The binding site on this Fur family transcriptional regulator poses a problem of mixed chemistry. Exposed aromatic and aliphatic side chains lie among arginines, glutamates and amides, across helices, strands and a polar loop, and a binder has to meet all of them with one surface. Ours is a helical minibinder of 64 residues.

Target sequence: MKPNDILAQHDVKKTLSRIALIKALQTSEQPLSENEIREQMLDQYDRITFYRNIQTLSESGILHRIVIDNTHVKYALNCCEKEHHHAIDHVHFYCKKCGKTICLDQVPVQQYPLPEGFRLEECDVVIKGLCKDCPGGHNA

Starting binder: GKKLKKKLEKAFLKKAKKIFKKEKKKGPYAAFEAFFNAVKIALDLGFDEAVDKVYDAWMEIANQ

All structures here are models, and every effect on binding is a computed estimate, untested by experiment. Each candidate carries one mutation in the binder and is compared with the template, the best design up to that point.

## Tryptophan at 43

What tryptophan in place of Leu43 does, basically, is sharply reduce predicted binding. The leucine, on helix 2, rests against the target's Tyr51 and Arg52, whereas the mutant cannot be placed on the target reliably. The double ring may be too bulky for this spot.

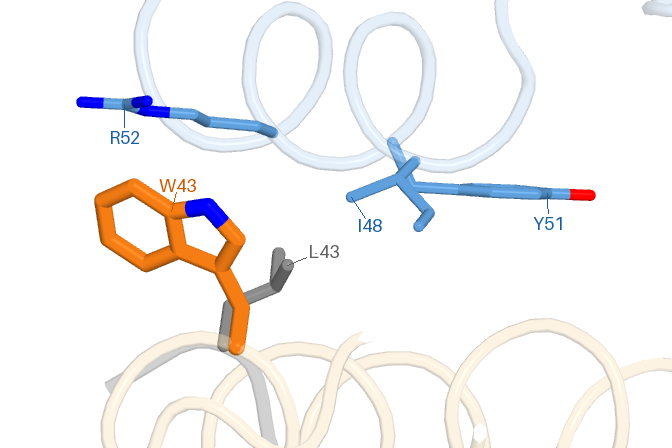
Tryptophan (orange) in place of Leu43 (gray), with the target's Ile48, Tyr51 and Arg52 in blue. Throughout, dashed lines are the polar contacts of just the one model drawn; the text follows the consensus of the predictions, so the two can differ.

## Tyrosine at 31

The binder bearing tyrosine in place of Ala31 is predicted to outperform the template. The alanine, on helix 2, has no lasting contact, but the ring reaches the target's loop at Asn70, which plausibly explains the gain. The neighbors adjust too: the binder's Pro28 and Phe32 let go of that asparagine, while its Phe32 and Glu33 engage the target's Arg65, the latter through a salt bridge. Tyr31 is carried forward.

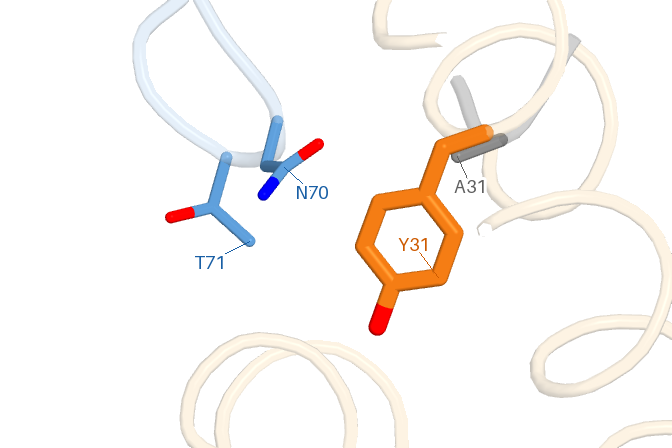
Tyrosine in place of Ala31, beside the target's Asn70 and Thr71.

## Tyrosine at 35

Carrying tyrosine in place of Phe35, the candidate is expected to bind more weakly than the template. The phenylalanine, midway along helix 2, lies against the target's Tyr51, and adding a hydroxyl leaves the binding mode uncertain. I suspect the polar group would be buried without a partner.

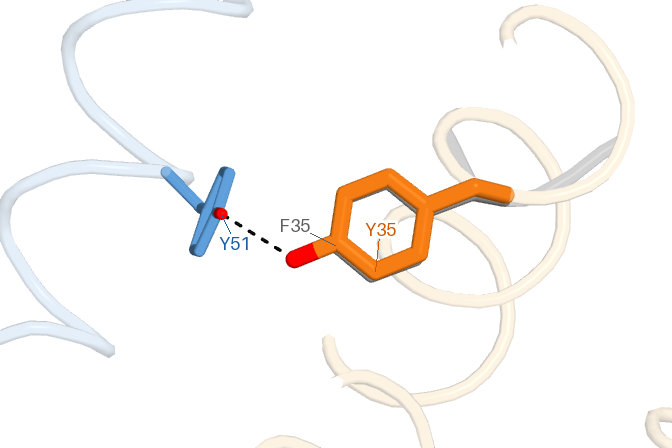
Tyrosine in place of Phe35, with the target's Tyr51.

## Tryptophan at 55

With tryptophan in place of Tyr55, the modeled complex seems far more loosely bound. The tyrosine, on helix 3, leans on the target's Arg47. The mutant has no dependable docked structure, so crowding by the larger ring is only a guess.

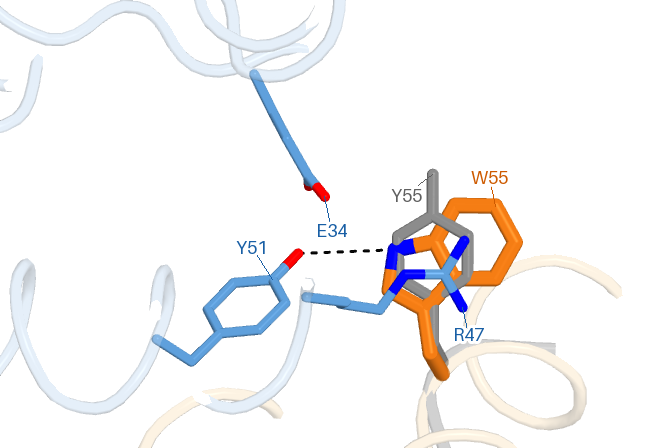
Tryptophan in place of Tyr55, near the target's Glu34, Arg47 and Tyr51.

## Asparagine at 58

Asparagine in place of Trp58 hurts computed binding. The tryptophan reaches from helix 3 to the target's Thr71, and the short amide loses that contact, presumably leaving the loop less covered. The salt bridge from the binder's Glu33 to the target's Arg65 also goes, and the binder's Phe32 shifts toward the loop without making up the loss.

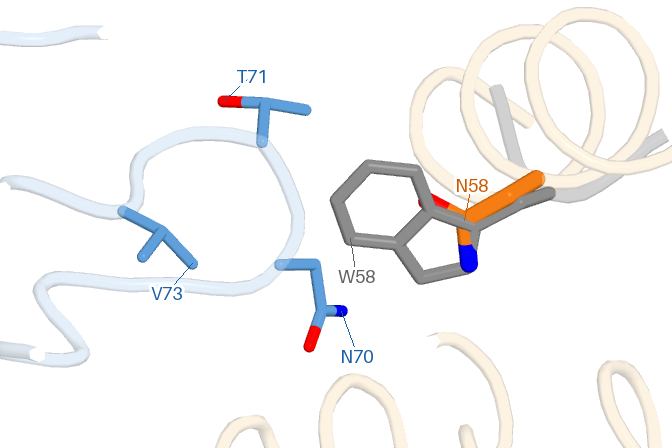
Asparagine in place of Trp58, with the target's Asn70, Thr71 and Val73.

## Isoleucine at 54

Isoleucine in place of Val54 basically leaves predicted binding as it was. Neither side chain at this helix 3 position keeps in touch with the target, so the extra carbon appears to have nothing to act on. The template keeps valine.

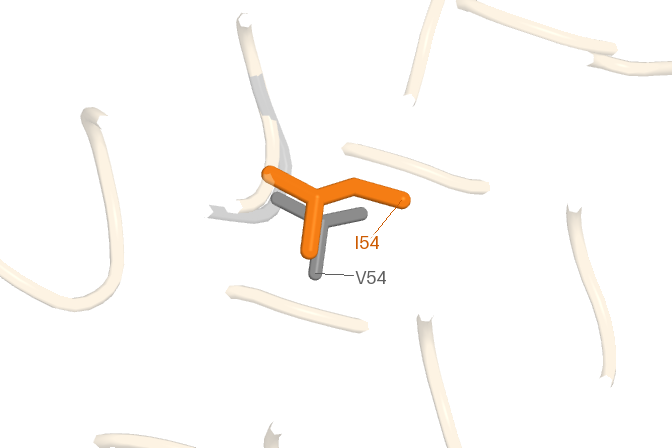
Isoleucine in place of Val54, with no target residue near enough to draw.

## Glutamine at 36

The binder bearing glutamine in place of Phe36 underperforms the template in the predictions. The ring on helix 2 lies against the target's Ile54, Gln55 and Arg65, while glutamine only grazes the isoleucine and arginine. A hydrogen bond from the binder's Tyr29 to the target's Glu122 disappears as well. A flexible amide is probably a poor substitute for a broad nonpolar face.

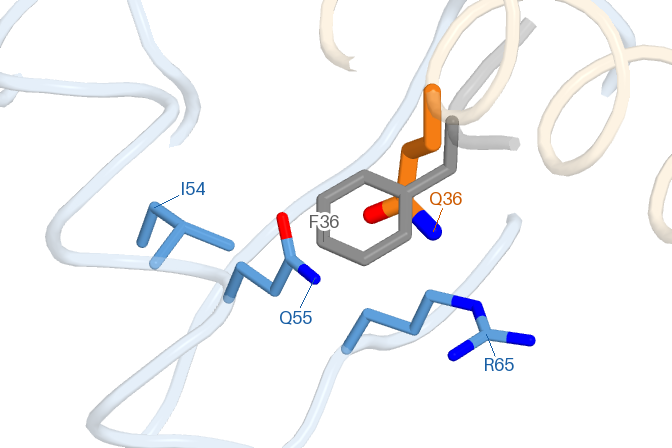
Glutamine in place of Phe36, with the target's Ile54, Gln55 and Arg65.

## Histidine at 35

Carrying histidine in place of Phe35, the candidate is predicted to be a much weaker binder. Where phenylalanine meets the target's Tyr51, the smaller, more polar ring yields no trustworthy arrangement of the complex. Together with the tyrosine result, this suggests that the ring needs to be nonpolar.

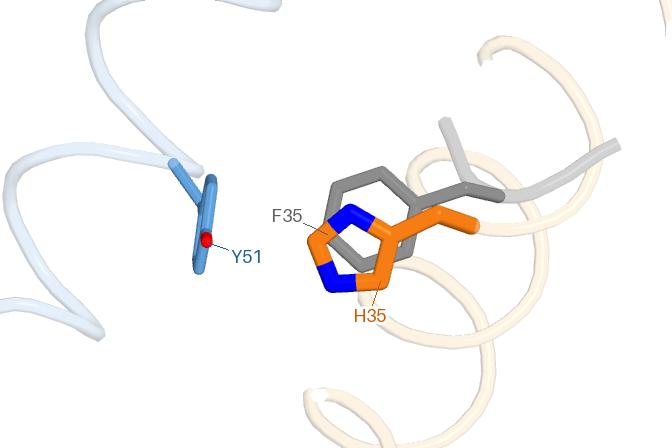
Histidine in place of Phe35, with the target's Tyr51.

## Lysine at 43

With lysine in place of Leu43, the complex looks much looser in the models, and the binder's placement becomes uncertain. Lysine would bring a positive charge to where leucine touches the target's Tyr51 and Arg52, so repulsion from the arginine may compound the loss of nonpolar packing.

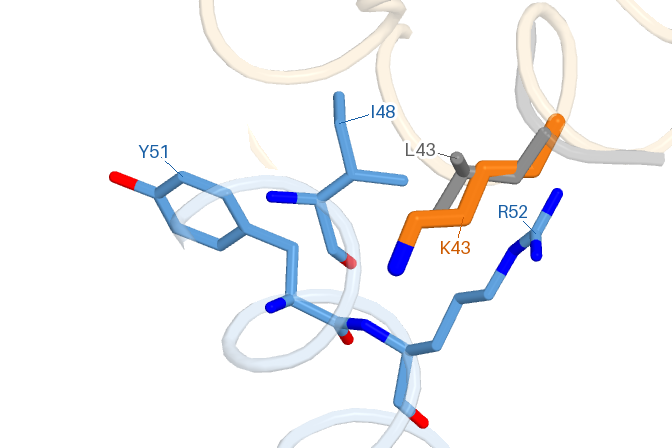
Lysine in place of Leu43, overlaid on the template's pose, with the target's Ile48, Tyr51 and Arg52.

## Tyrosine at 59

Tyrosine in place of Met59 neither helps nor hurts computed binding. Both residues touch the target's Thr71 from helix 3. The binder's Tyr55 gains a hydrogen bond to the target's Glu34, and its Trp58 reaches the target's Val73, so the contacts do not explain the flat result. Methionine stays.

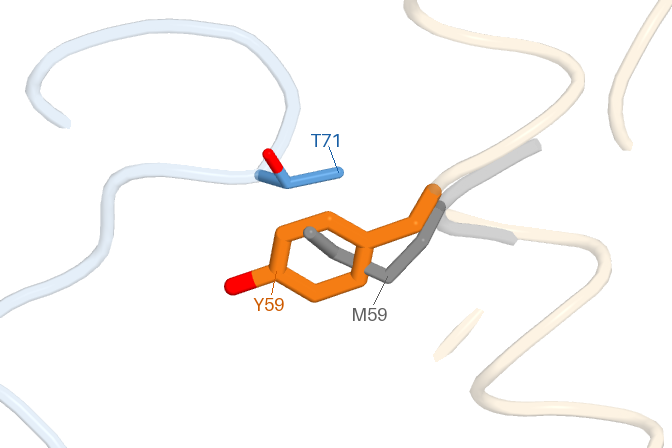
Tyrosine in place of Met59, beside the target's Thr71.

## Glutamine at 43

What glutamine in place of Leu43 does is greatly reduce predicted binding. Leucine's contacts with the target's Tyr51 and Arg52 give way to a poorly defined complex. Since glutamine is neutral, polarity here seems costly even without charge repulsion.

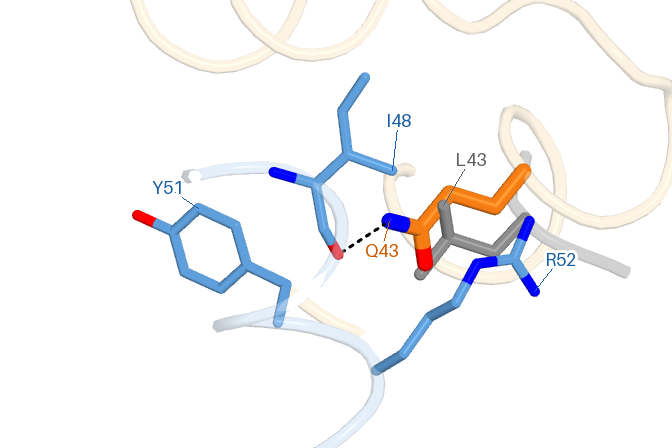
Glutamine in place of Leu43, with the target's Ile48, Tyr51 and Arg52.

## Alanine at 32

The binder bearing alanine in place of Phe32 is predicted to outperform the template by a wide margin. The phenylalanine on helix 2 touches the target's strand residues Arg65, Val67 and Val73, and alanine keeps only Val67. Around it, however, the binder's Pro28, Tyr31 and Phe36 pick up the target's Asn70, Thr71 and Val73, respectively.

My reading is that the large ring stops the helix from settling against the strands and loop. The gain comes even though Phe36 leaves the target's Ile54 and Gln55, and the binder's Tyr29 loses its hydrogen bond. Ala32 joins Tyr31 in the template.

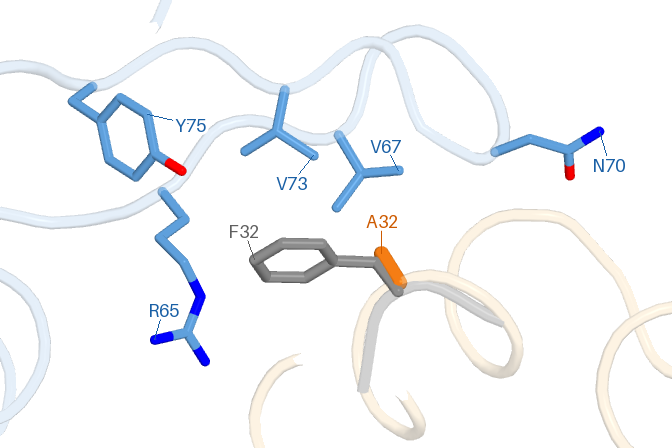
Alanine in place of Phe32, with the target's Arg65, Val67, Asn70, Val73 and Tyr75.

## Glutamate at 43

Carrying glutamate in place of Leu43, the candidate is expected to be a weaker binder than the template. Glutamate keeps leucine's contact with the target's Arg52 and adds a salt bridge to it, while the binder's Asp48 loses touch with the target's Ile48. The ion pair apparently does not repay the cost of stripping water from a carboxylate.

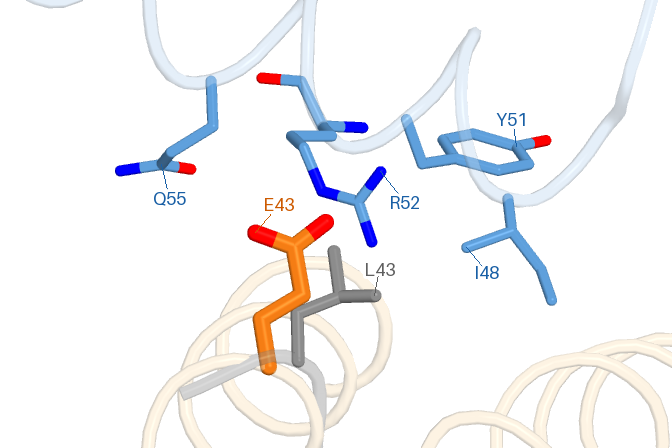
Glutamate in place of Leu43, with the target's Ile48, Tyr51, Arg52 and Gln55.

## Lysine at 55

With lysine in place of Tyr55, the modeled complex seems just as tightly bound. In this template the tyrosine lies against the target's Arg47 and Tyr51. Lysine still touches Tyr51, hydrogen bonds to it and forms a salt bridge with the target's Glu34, but it also sits near the like charge of Arg47. These effects may cancel, and tyrosine is retained.

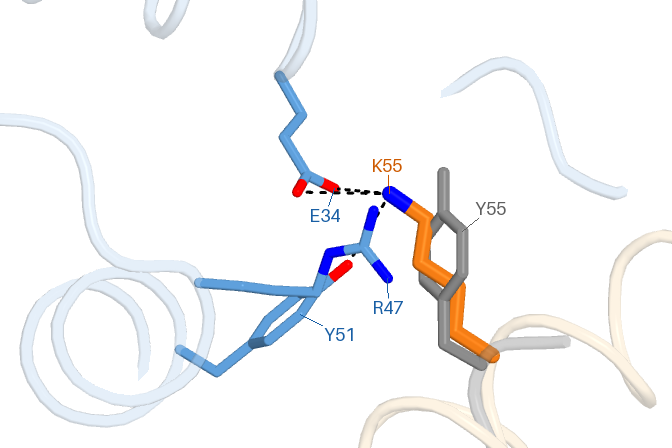
Lysine in place of Tyr55, with the target's Glu34, Arg47 and Tyr51.

## Phenylalanine at 43

Phenylalanine in place of Leu43 helps computed binding. Leucine in this template touches only the target's Arg52, whereas the ring spans its Ile48, Tyr51 and Arg52. Among other shifts, the binder's Tyr29 regains its hydrogen bond, and its Val39 leaves the target's Tyr51. A single nonpolar ring seems to suit this patch better than the polar residues or the bulkier tryptophan, although some of those are tested on earlier templates. Phe43 is carried forward.

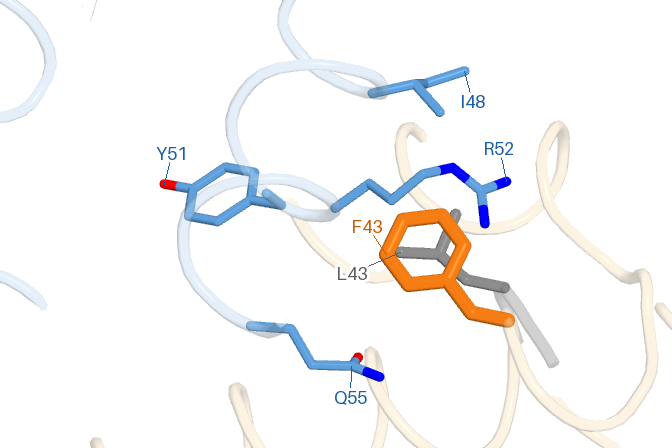
Phenylalanine in place of Leu43, with the target's Ile48, Tyr51, Arg52 and Gln55.

## Tryptophan at 55 on the current template

Here, tryptophan in place of Tyr55 leaves predicted binding essentially as it was. It keeps the contacts with the target's Arg47 and Tyr51 and adds hydrogen bonds to its Glu34 and Tyr51, while the binder's Tyr29 loses its own. The same mutation is very costly before Ala32 and Phe43 are present, so context matters, though the tolerance cannot be assigned to either alone. Tyrosine stays.

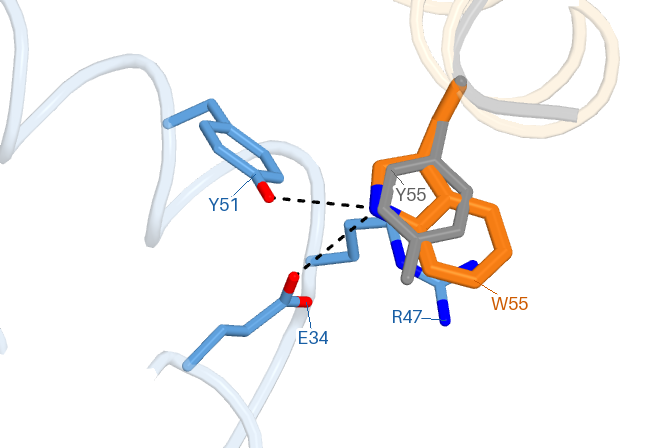
Tryptophan in place of Tyr55, with the target's Glu34, Arg47 and Tyr51.

## Phenylalanine at 29

The binder bearing phenylalanine in place of Tyr29 is predicted to perform like the template. Either ring on helix 2 covers the target's Val67, and only the hydrogen bond to its Glu122 is lost. That bond seems worth little, perhaps because water can replace it. The template is unchanged.

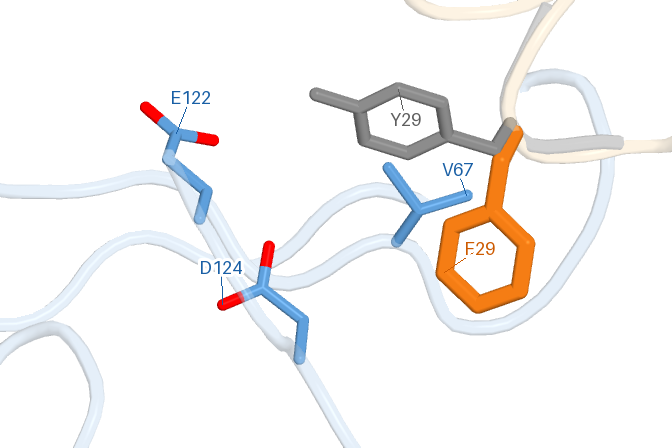
Phenylalanine in place of Tyr29, with the target's Val67, Glu122 and Asp124.

## Proline at 2

Carrying proline in place of Lys2, the candidate is expected to bind about as well as the template. Neither residue has a persistent contact with the target, and proline is usually tolerated at the start of a helix, as here in helix 1. Lysine is kept.

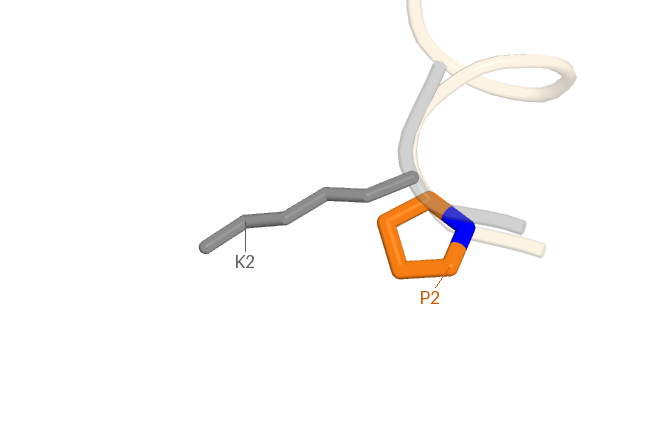
Proline in place of Lys2, with no target residue near enough to draw.

## What this target wants

The best design overall carries Tyr31, Ala32 and Phe43. It is predicted to bind far better than the starting binder, and its interface is modeled with confidence.

Final binder: GKKLKKKLEKAFLKKAKKIFKKEKKKGPYAYAEAFFNAVKIAFDLGFDEAVDKVYDAWMEIANQ

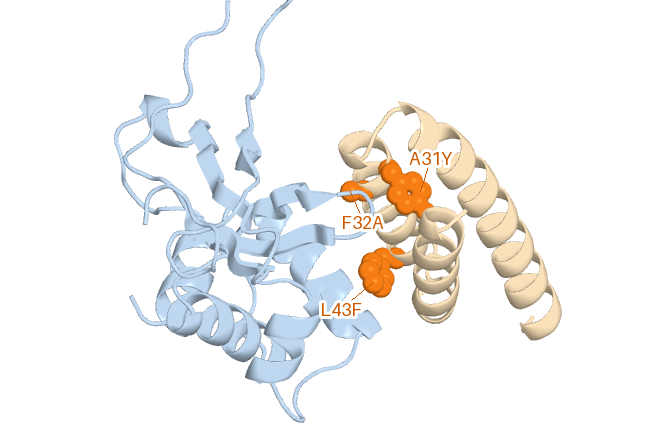
The whole final complex, with the target in pale blue, the binder in pale orange and the side chains that differ from the start as orange spheres.

The predictions favor a largely nonpolar face on helix 2, with the binder's Phe35, Phe36 and Phe43 gathered around the target's Tyr51. Toward the target's strands and loop, they favor a small side chain at binder position 32 beside a ring at 31 long enough to reach the loop, which a large residue at 58 also covers. Charge pairs accompany this core, joining the binder's Lys40, Asp48 and Asp52 to the target's Glu59, Arg52 and Arg47, respectively, though no mutation tests them.

Binder positions 2, 29, 54 and 59 accept the substitutions tried, and 55 accepts lysine or tryptophan in later templates. The models disfavor added polarity at 35, 36 and 43, tryptophan at 43, a bulky ring at 32 and a short amide at 58. On this surface they reward well-fitted packing more consistently than an extra hydrogen bond or salt bridge.